Designing a nanobody against a YlbF family regulator

Target, a YlbF family regulator from Caldilineaceae: MTTGRQNDSRRALQLVMRHCAALQRWQLSRLYREDAHFREICRHYAICVDMQNKYARDSHTLEARRFQAQYEDLMKSLMAEVLAMVVSTETGGNSDGAQGHSRHG

Starting nanobody: QVKLQQSGGGLVQPGGSLRLSCAASESIASALSMGWYRQAPGNQRELVATIYSSGAIFYADSVKGRFTISRDNAKNTVYLQMNNLEPGDTAVYYCNLFIRRGGGYVYEYWGQGTQVTVSS

Co-folded model of the target and the binder:
Amino acid sequence: MTTGRQNDSRRALQLVMRHCAALQRWQLSRLYREDAHFREICRHYAICVDMQNKYARDSHTLEARRFQAQYEDLMKSLMAEVLAMVVSTETGGNSDGAQGHSRHG
Amino acid sequence: QVKLQQSGGGLVQPGGSLRLSCAASESIASALSMGWYRQAPGNQRELVATIYSSGAIFYADSVKGRFTISRDNAKNTVYLQMNNLEPGDTAVYYCNLFIRRGGGYVYEYWGQGTQVTVSS
């Protein structure tokens, strides 16, 4: 029985975490529990990974290669948003950390 | 609280087009993301398209090339242009908005839903 509740939820967070430093993992786990937007980003990131893999297998057409490139660009954008959220959490110094995310940058 | 008022939708034949609108009661310029989801009877709500504050746009694979999301900050409105509609696009469509408020909290708001029916 998994501790992540749902396979998609656990997988989505793990895919994002692969691109982050180990010291950020507790922050990402906290964001996943507390920040609905972060959960959305993780879900979309996982879909992009799946679509990039799909189009890589079927990359015989110009359209497929264009879609693969578009998903790659979106993955970079989503990761930049993740990193900004992590930095905002570290630097915000929010006094009510039980509920809080830091101010965003 | 932000209100999201949806409009558009209706009945259309396969191959037809519809444009959905979602007007916010306050500025969307600071939104983290805005998007469209849909839910057919008996199914979970599924993502259709999202536009992020960076300008990045995500589309579900099933609608890519047929649907276009856009936003008009002056009208505080996000749109979904749906072309070449198929019976499988039949669903209630919902817009949503993520916005970060004071204290760093993220809030999610949903529109009321709009029925789209594609039937021959």

The site is a mostly helical surface of the target. The nanobody's CDR1 and CDR3 meet a polar patch at target Asp35, Ala36, His37 and Glu40. CDR2 and the framework lie along target His44, Ile47, Cys48, Leu74 and Leu78, reaching as far as Lys54, Tyr55 and Tyr71.

Every structure and binding outcome here is computed rather than measured. Numbering runs sequentially along each chain, with no antibody scheme. Edits are always to the nanobody, and each variant is built on and compared with the working design, the best so far.

1. Is binding impaired by Tyr105→Gln in CDR3? Prediction: No, it is preserved. Tyr105 rests against Gln99 and Gly100 in the target's tail, whereas glutamine finds no steady partner. That packing seems to be worth little. The working design is unchanged.

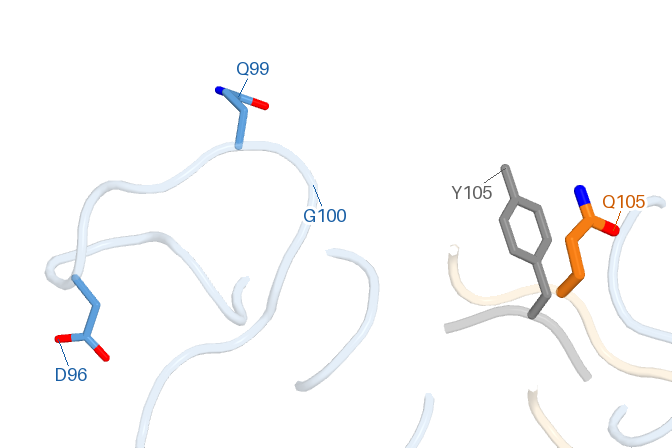
Tyr105→Gln near target Asp96, Gln99 and Gly100, with the old side chain gray, the new one orange and target residues blue. Here and below, any dashes link polar atoms that lie close in one sampled model; the text follows the consensus of the predictions, so the two can differ.

2. How does Ser30→Gly in CDR1 change binding? Prediction: It leaves binding about as it is. Neither residue makes steady contact with the target, so removing the side chain has little to disturb. Ser30 stays.

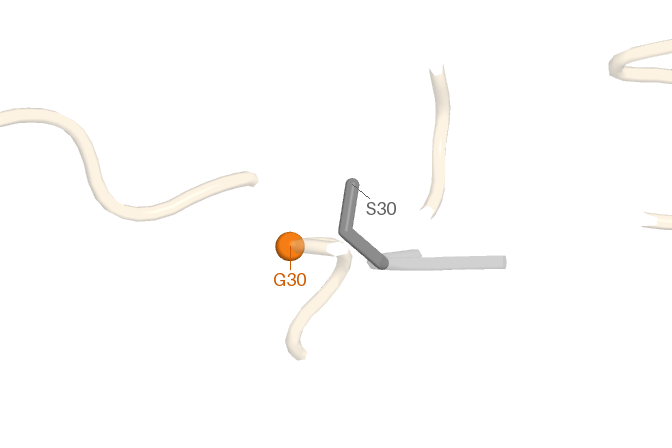
Ser30→Gly, with no target residue near enough to draw.

3. Is it correct that the variant with Arg100→Ile and Tyr105→Phe, both in CDR3, outperforms the working design? Prediction: Incorrect; it underperforms. Arg100 forms a salt bridge with target Asp35, which isoleucine cannot do, and Tyr105 lies on the target's tail. The variant cannot be placed reliably on the target. Since position 105 tolerates glutamine, the lost charge is the likelier cause, but the edits are not separated. Neither is kept.

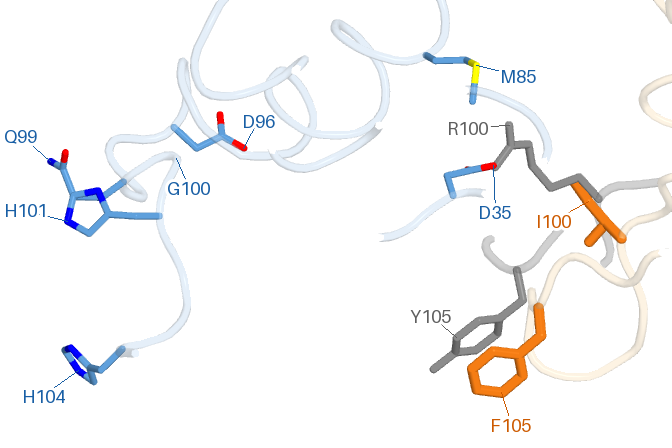
Arg100→Ile and Tyr105→Phe near target Asp35, Met85, Gln99 and Gly100.

4. Does Tyr52→His in CDR2 impair binding? Prediction: Yes, it does. Tyr52 packs against target Ile41 and Leu78 and hydrogen-bonds to His44. With histidine, the binding pose becomes uncertain. The shorter, more polar ring probably cannot fill both roles, and Tyr52 stays.

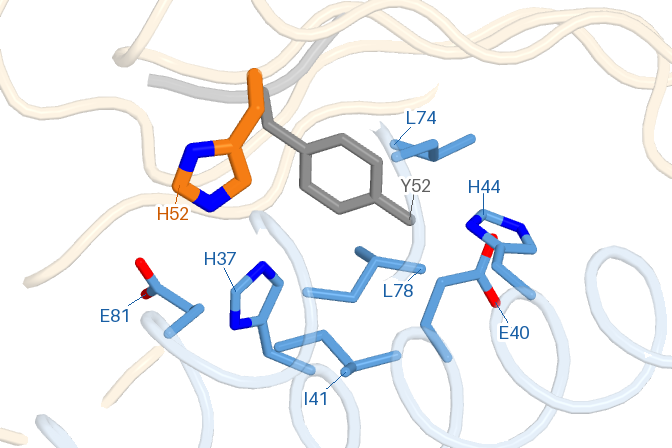
Tyr52→His, laid onto the working design's pose, near target Ile41, His44 and Leu78.

5. What do Tyr52→Ile and Tyr105→Ala do to binding? Prediction: They erode it severely. No dependable pose emerges. Isoleucine is hydrophobic but lacks both the ring and the hydroxyl that Tyr52 offers the target's Leu78 and His44, while alanine removes the ring that touches the target's tail. Variants 1 and 4 point toward position 52, though both edits may contribute. Both are dropped.

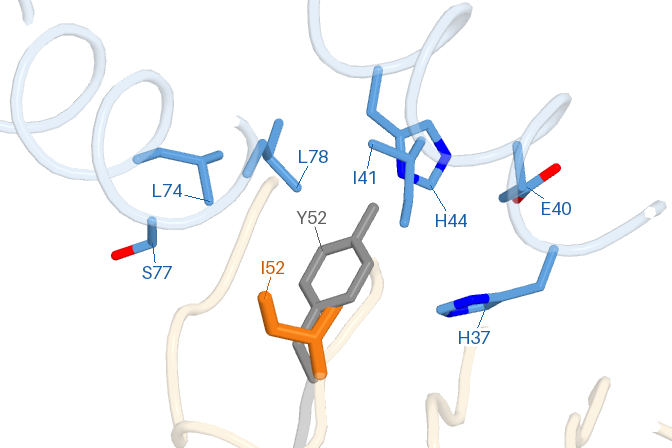
Tyr52→Ile, laid onto the working design's pose, near target Ile41, His44 and Leu78.

6. Does the variant with Gly102→Ser and Gly103→Asn in CDR3 outperform the working design? Prediction: No; it is on par. Neither position holds the target steadily before or after. Framework Tyr37 gains a hydrogen bond to target Arg43, without evident benefit. The glycines stay.

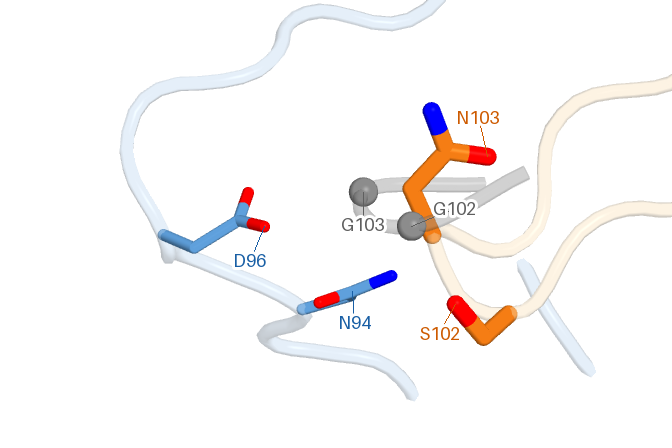
Gly102→Ser and Gly103→Asn near target Asn94 and Asp96.

7. Is binding impaired by Phe58→Leu in CDR2 together with Val106→Asn in CDR3? Prediction: Not at all; it is enhanced. Leu58 keeps phenylalanine's contacts with target Cys48 and Leu74 and trades Ile47 for His44. Val106 merely rests against target Asp35, whereas asparagine also hydrogen-bonds to it, as suits an amide beside a carboxylate. Nanobody Tyr37 gains a hydrogen bond to target His44. This variant alone cannot divide the credit, and both edits enter the working design.

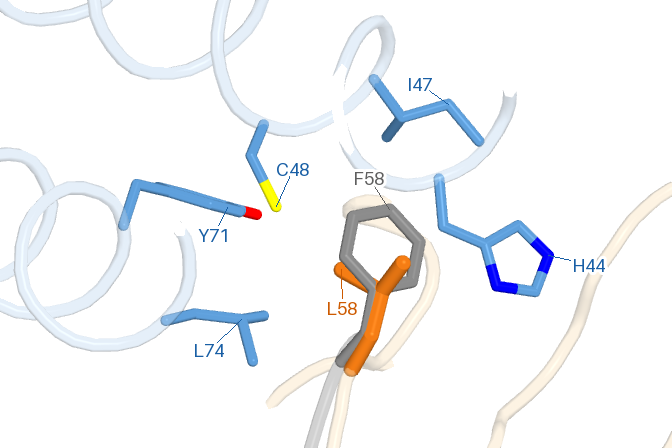
Phe58→Leu near target His44, Ile47, Cys48 and Leu74.

8. How does Phe98→His in CDR3 change binding? Prediction: It boosts binding. Histidine preserves the ring's packing against target Ala36, His37 and Glu40 and adds a hydrogen bond to Glu40. Nanobody Glu108 also comes to touch target Ala36. A ring that can donate a hydrogen bond appears to suit this acidic spot better than a purely hydrophobic one. His98 is carried forward.

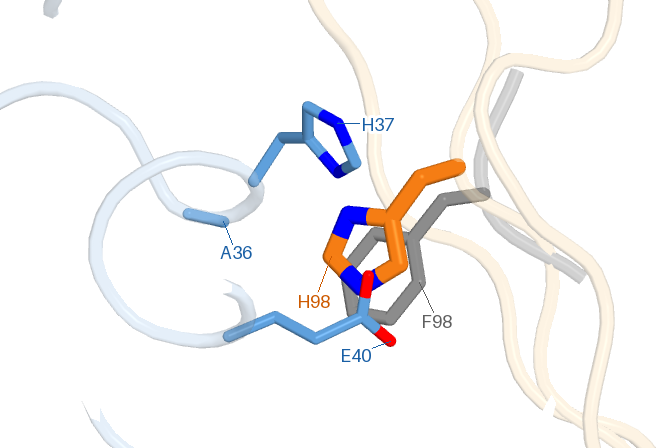
Phe98→His near target Ala36, His37 and Glu40.

9. Is it correct that the Leu32→Ala variant, edited in CDR1, outperforms the working design? Prediction: Correct; it does. Alanine touches target His37 just as leucine does, and the differences lie elsewhere. Nanobody Tyr52 now meets target His37, and Tyr105 hydrogen-bonds to target Arg30 and packs against Leu31, while nanobody Glu108 leaves Ala36. Removing leucine may let the loops settle differently, though the contacts at position 32 do not explain the gain. Ala32 joins the working design.

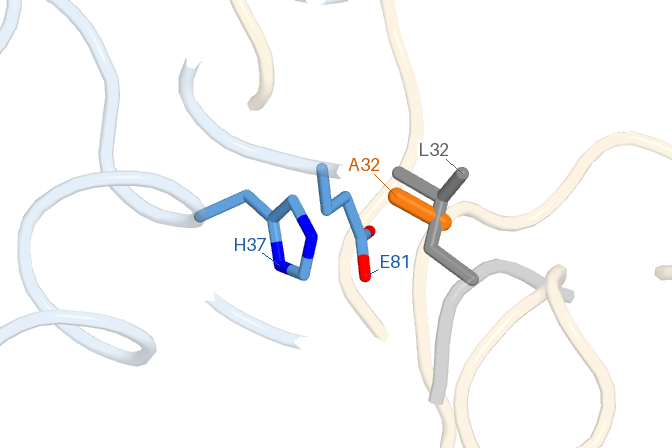
Leu32→Ala near target His37 and Glu81.

10. Does Tyr105→Phe, on its own, impair binding? Prediction: No, binding holds. Phenylalanine retains tyrosine's packing against target Leu31, Glu34 and Asp35 but loses the hydrogen bond to Arg30. That bond seems dispensable, perhaps because water can replace it. Tyr105 stays.

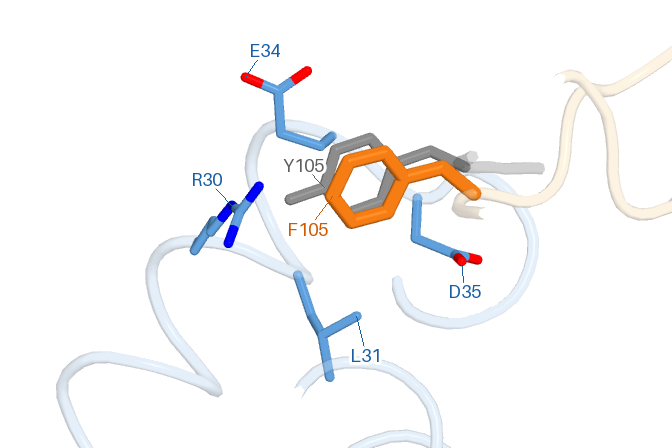
Tyr105→Phe near target Arg30, Leu31, Glu34 and Asp35.

11. What does Leu58→Val do to binding? Prediction: It makes little difference. The shorter side chain gives up target His44 and Cys48 and keeps only Leu74. A modest hydrophobic contact is apparently enough here. The working design retains Leu58.

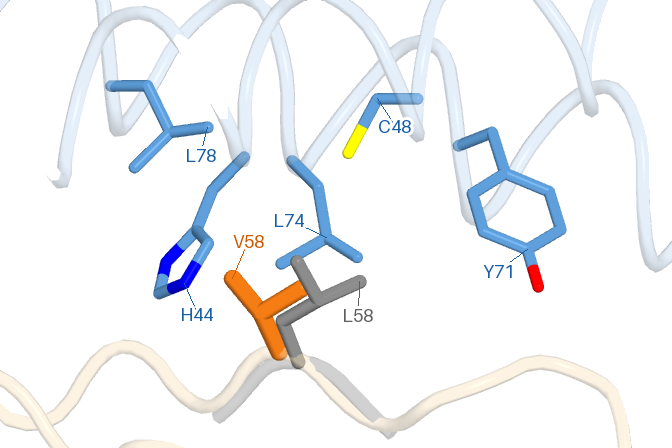
Leu58→Val near target His44, Cys48 and Leu74.

12. Does the Tyr52→Asn variant outperform the working design? Prediction: No; it underperforms. Asparagine hydrogen-bonds to target Glu81 but surrenders tyrosine's packing on His37 and Leu78 and its bond to His44. Nanobody Leu58 also loses target Cys48 and Leu74, although Tyr37 gains a bond to Glu40. New polar contacts seem a poor exchange for a ring that supports the surrounding fit. Tyr52 stays.

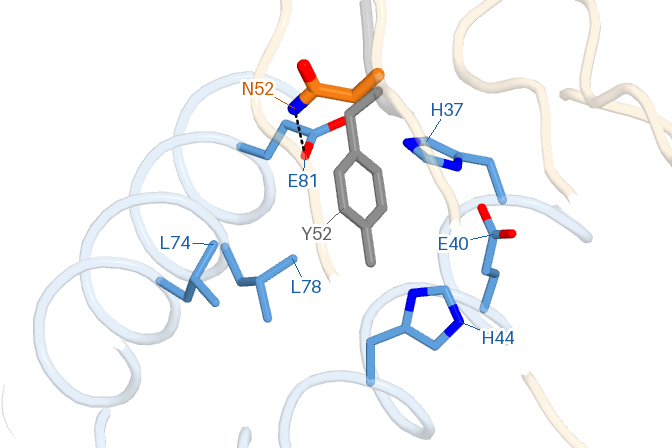
Tyr52→Asn near target His37, His44, Leu78 and Glu81.

13. Is binding impaired by Ala32→Lys? Prediction: No, it is preserved. Lysine touches target His37 as alanine does and forms no salt bridge with nearby Glu81. Since a long side chain is tolerated, small size alone cannot explain alanine's advantage over leucine. Leucine's branched, hydrophobic shape may be the poorer match. Ala32 remains.

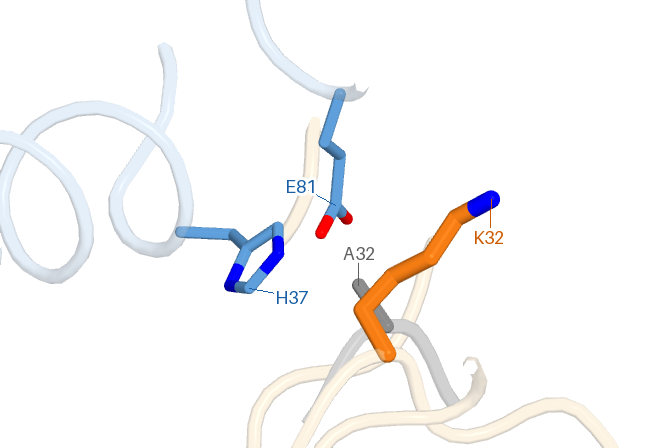
Ala32→Lys near target His37 and Glu81.

14. How does Asn106→Val change binding? Prediction: It erodes binding sharply. In the working design, Asn106 hydrogen-bonds to target Asp35 through both side chain and backbone, makes a backbone-to-backbone bond with Ala36, and packs against Asp35 and His37. Valine only grazes the target, and neighboring nanobody Tyr105 loses target Arg30, Leu31 and Glu34. Asparagine thus appears to anchor this stretch of CDR3, and it stays. This single reversal also suggests that it drove much of the gain in variant 7.

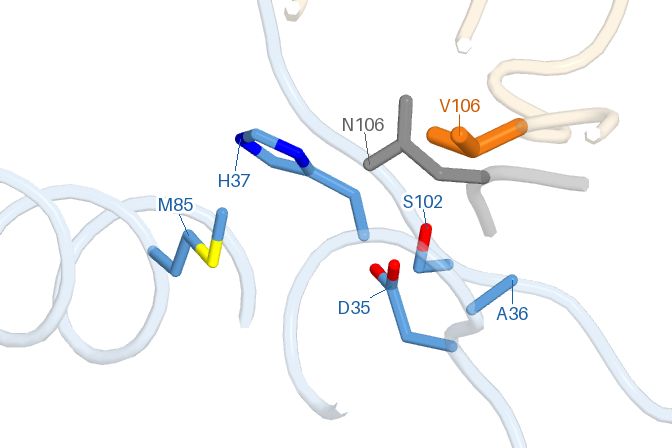
Asn106→Val near target Asp35, Ala36 and His37.

15. Is it correct that the Tyr105→Arg variant outperforms the working design? Prediction: Incorrect; the two are on par. Arginine still packs against target Glu34 and Asp35, and adds a salt bridge with Glu34 and a hydrogen bond to Thr89. However, it loses Leu31 and replaces the bond to target Arg30 with a close approach of like charges. Gains and losses plausibly cancel, and Tyr105 stays.

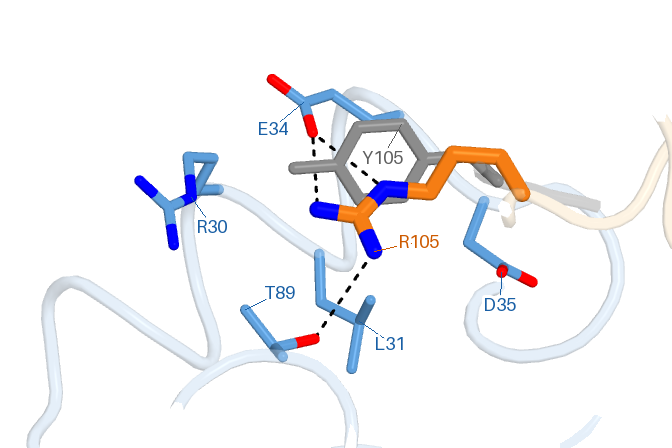
Tyr105→Arg near target Arg30, Leu31, Glu34, Asp35 and Thr89.

16. Do Ile57→Trp in CDR2 and Tyr105→Asp impair binding? Prediction: Yes, severely. The variant has no trustworthy pose, so its contacts are unknown. Ile57 only brushes target Leu74, and tryptophan adds considerable bulk there. Aspartate replaces the ring beside target Glu34 and Asp35 with a negative charge that they could repel. Either edit may be responsible, and neither is kept.

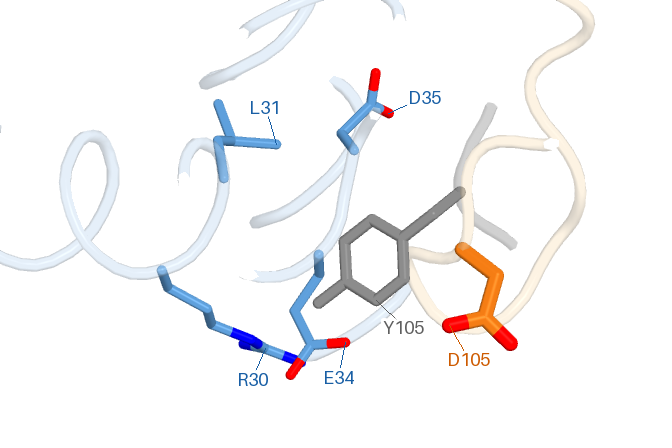
Tyr105→Asp, laid onto the working design's pose, near target Arg30, Leu31, Glu34 and Asp35.

17. What does Ile57→Phe do to binding? Prediction: It leaves binding much the same. Like isoleucine, phenylalanine makes only glancing contact with target Leu74. Tolerance of a ring here shifts suspicion in variant 16 toward the aspartate, without clearing the larger tryptophan. Ile57 stays.

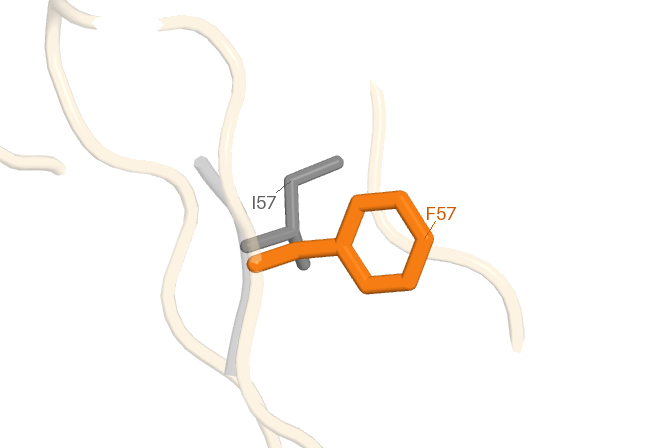
Ile57→Phe, with no target residue near enough to draw.

18. Does the Tyr52→Arg variant outperform the working design? Prediction: No; it falls short. Arginine forms salt bridges with target Glu40 and Glu81, hydrogen-bonds to His37, and packs against Leu78 and Glu81. Nanobody Tyr37 also gains a bond to target Glu40. Yet tyrosine's bond to target His44 disappears, as does the bond from nanobody His98 to Glu40. Arginine may compete with His98 for that carboxylate, and its charge pairs apparently cannot replace tyrosine's fit. Tyr52 is retained.

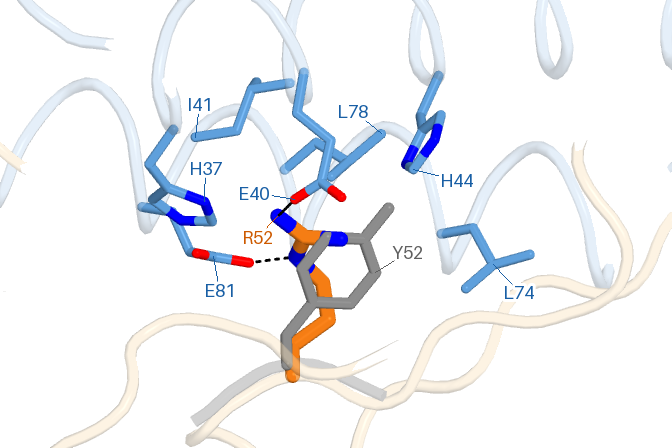
Tyr52→Arg near target His37, Glu40, His44, Leu78 and Glu81.

The best design overall is variant 9, which carries Leu32→Ala, Phe58→Leu, Phe98→His and Val106→Asn. It is predicted to bind far better than the starting nanobody, with a confidently modelled interface.

Final nanobody: QVKLQQSGGGLVQPGGSLRLSCAASESIASAASMGWYRQAPGNQRELVATIYSSGAILYADSVKGRFTISRDNAKNTVYLQMNNLEPGDTAVYYCNLHIRRGGGYNYEYWGQGTQVTVSS

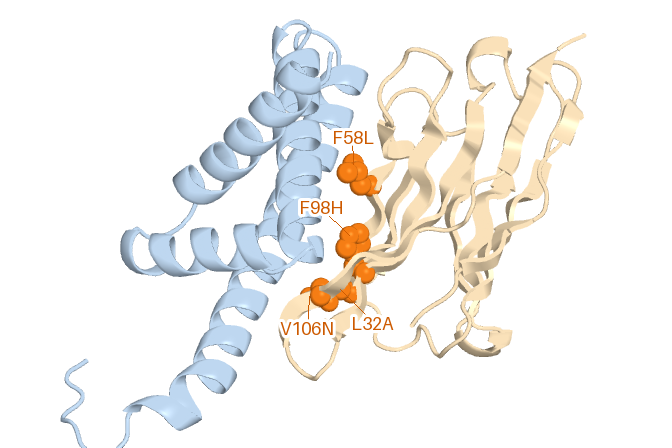
The final complex, with the target pale blue, the nanobody pale orange and the side chains that differ from the start as orange spheres.

Against this target, the predictions favor hydrogen-bonding side chains at the acidic patch: nanobody Asn106 against target Asp35 and Ala36, and His98 against Glu40. They also favor Tyr52, whose ring lies against target His37 and Leu78 while it hydrogen-bonds to His44. Nanobody Tyr37, Leu47 and Thr50 gather around the same His44, and Asp61 pairs with target Lys54, but no variant tests those positions.

Elsewhere the predictions allow more freedom. Position 58 accepts leucine or valine against target Leu74, position 32 accepts alanine or lysine, and position 105 accepts tyrosine, phenylalanine or arginine. The edits at nanobody positions 30, 102 and 103, which lack steady contacts, bring no predicted gain.

The predictions argue against replacing Tyr52, even to gain salt bridges, and against the hydrophobic Leu32, Phe98 and Val106 beside the polar patch. Asp105, Trp57 and Ile100 also warrant caution, although each appears only alongside another edit.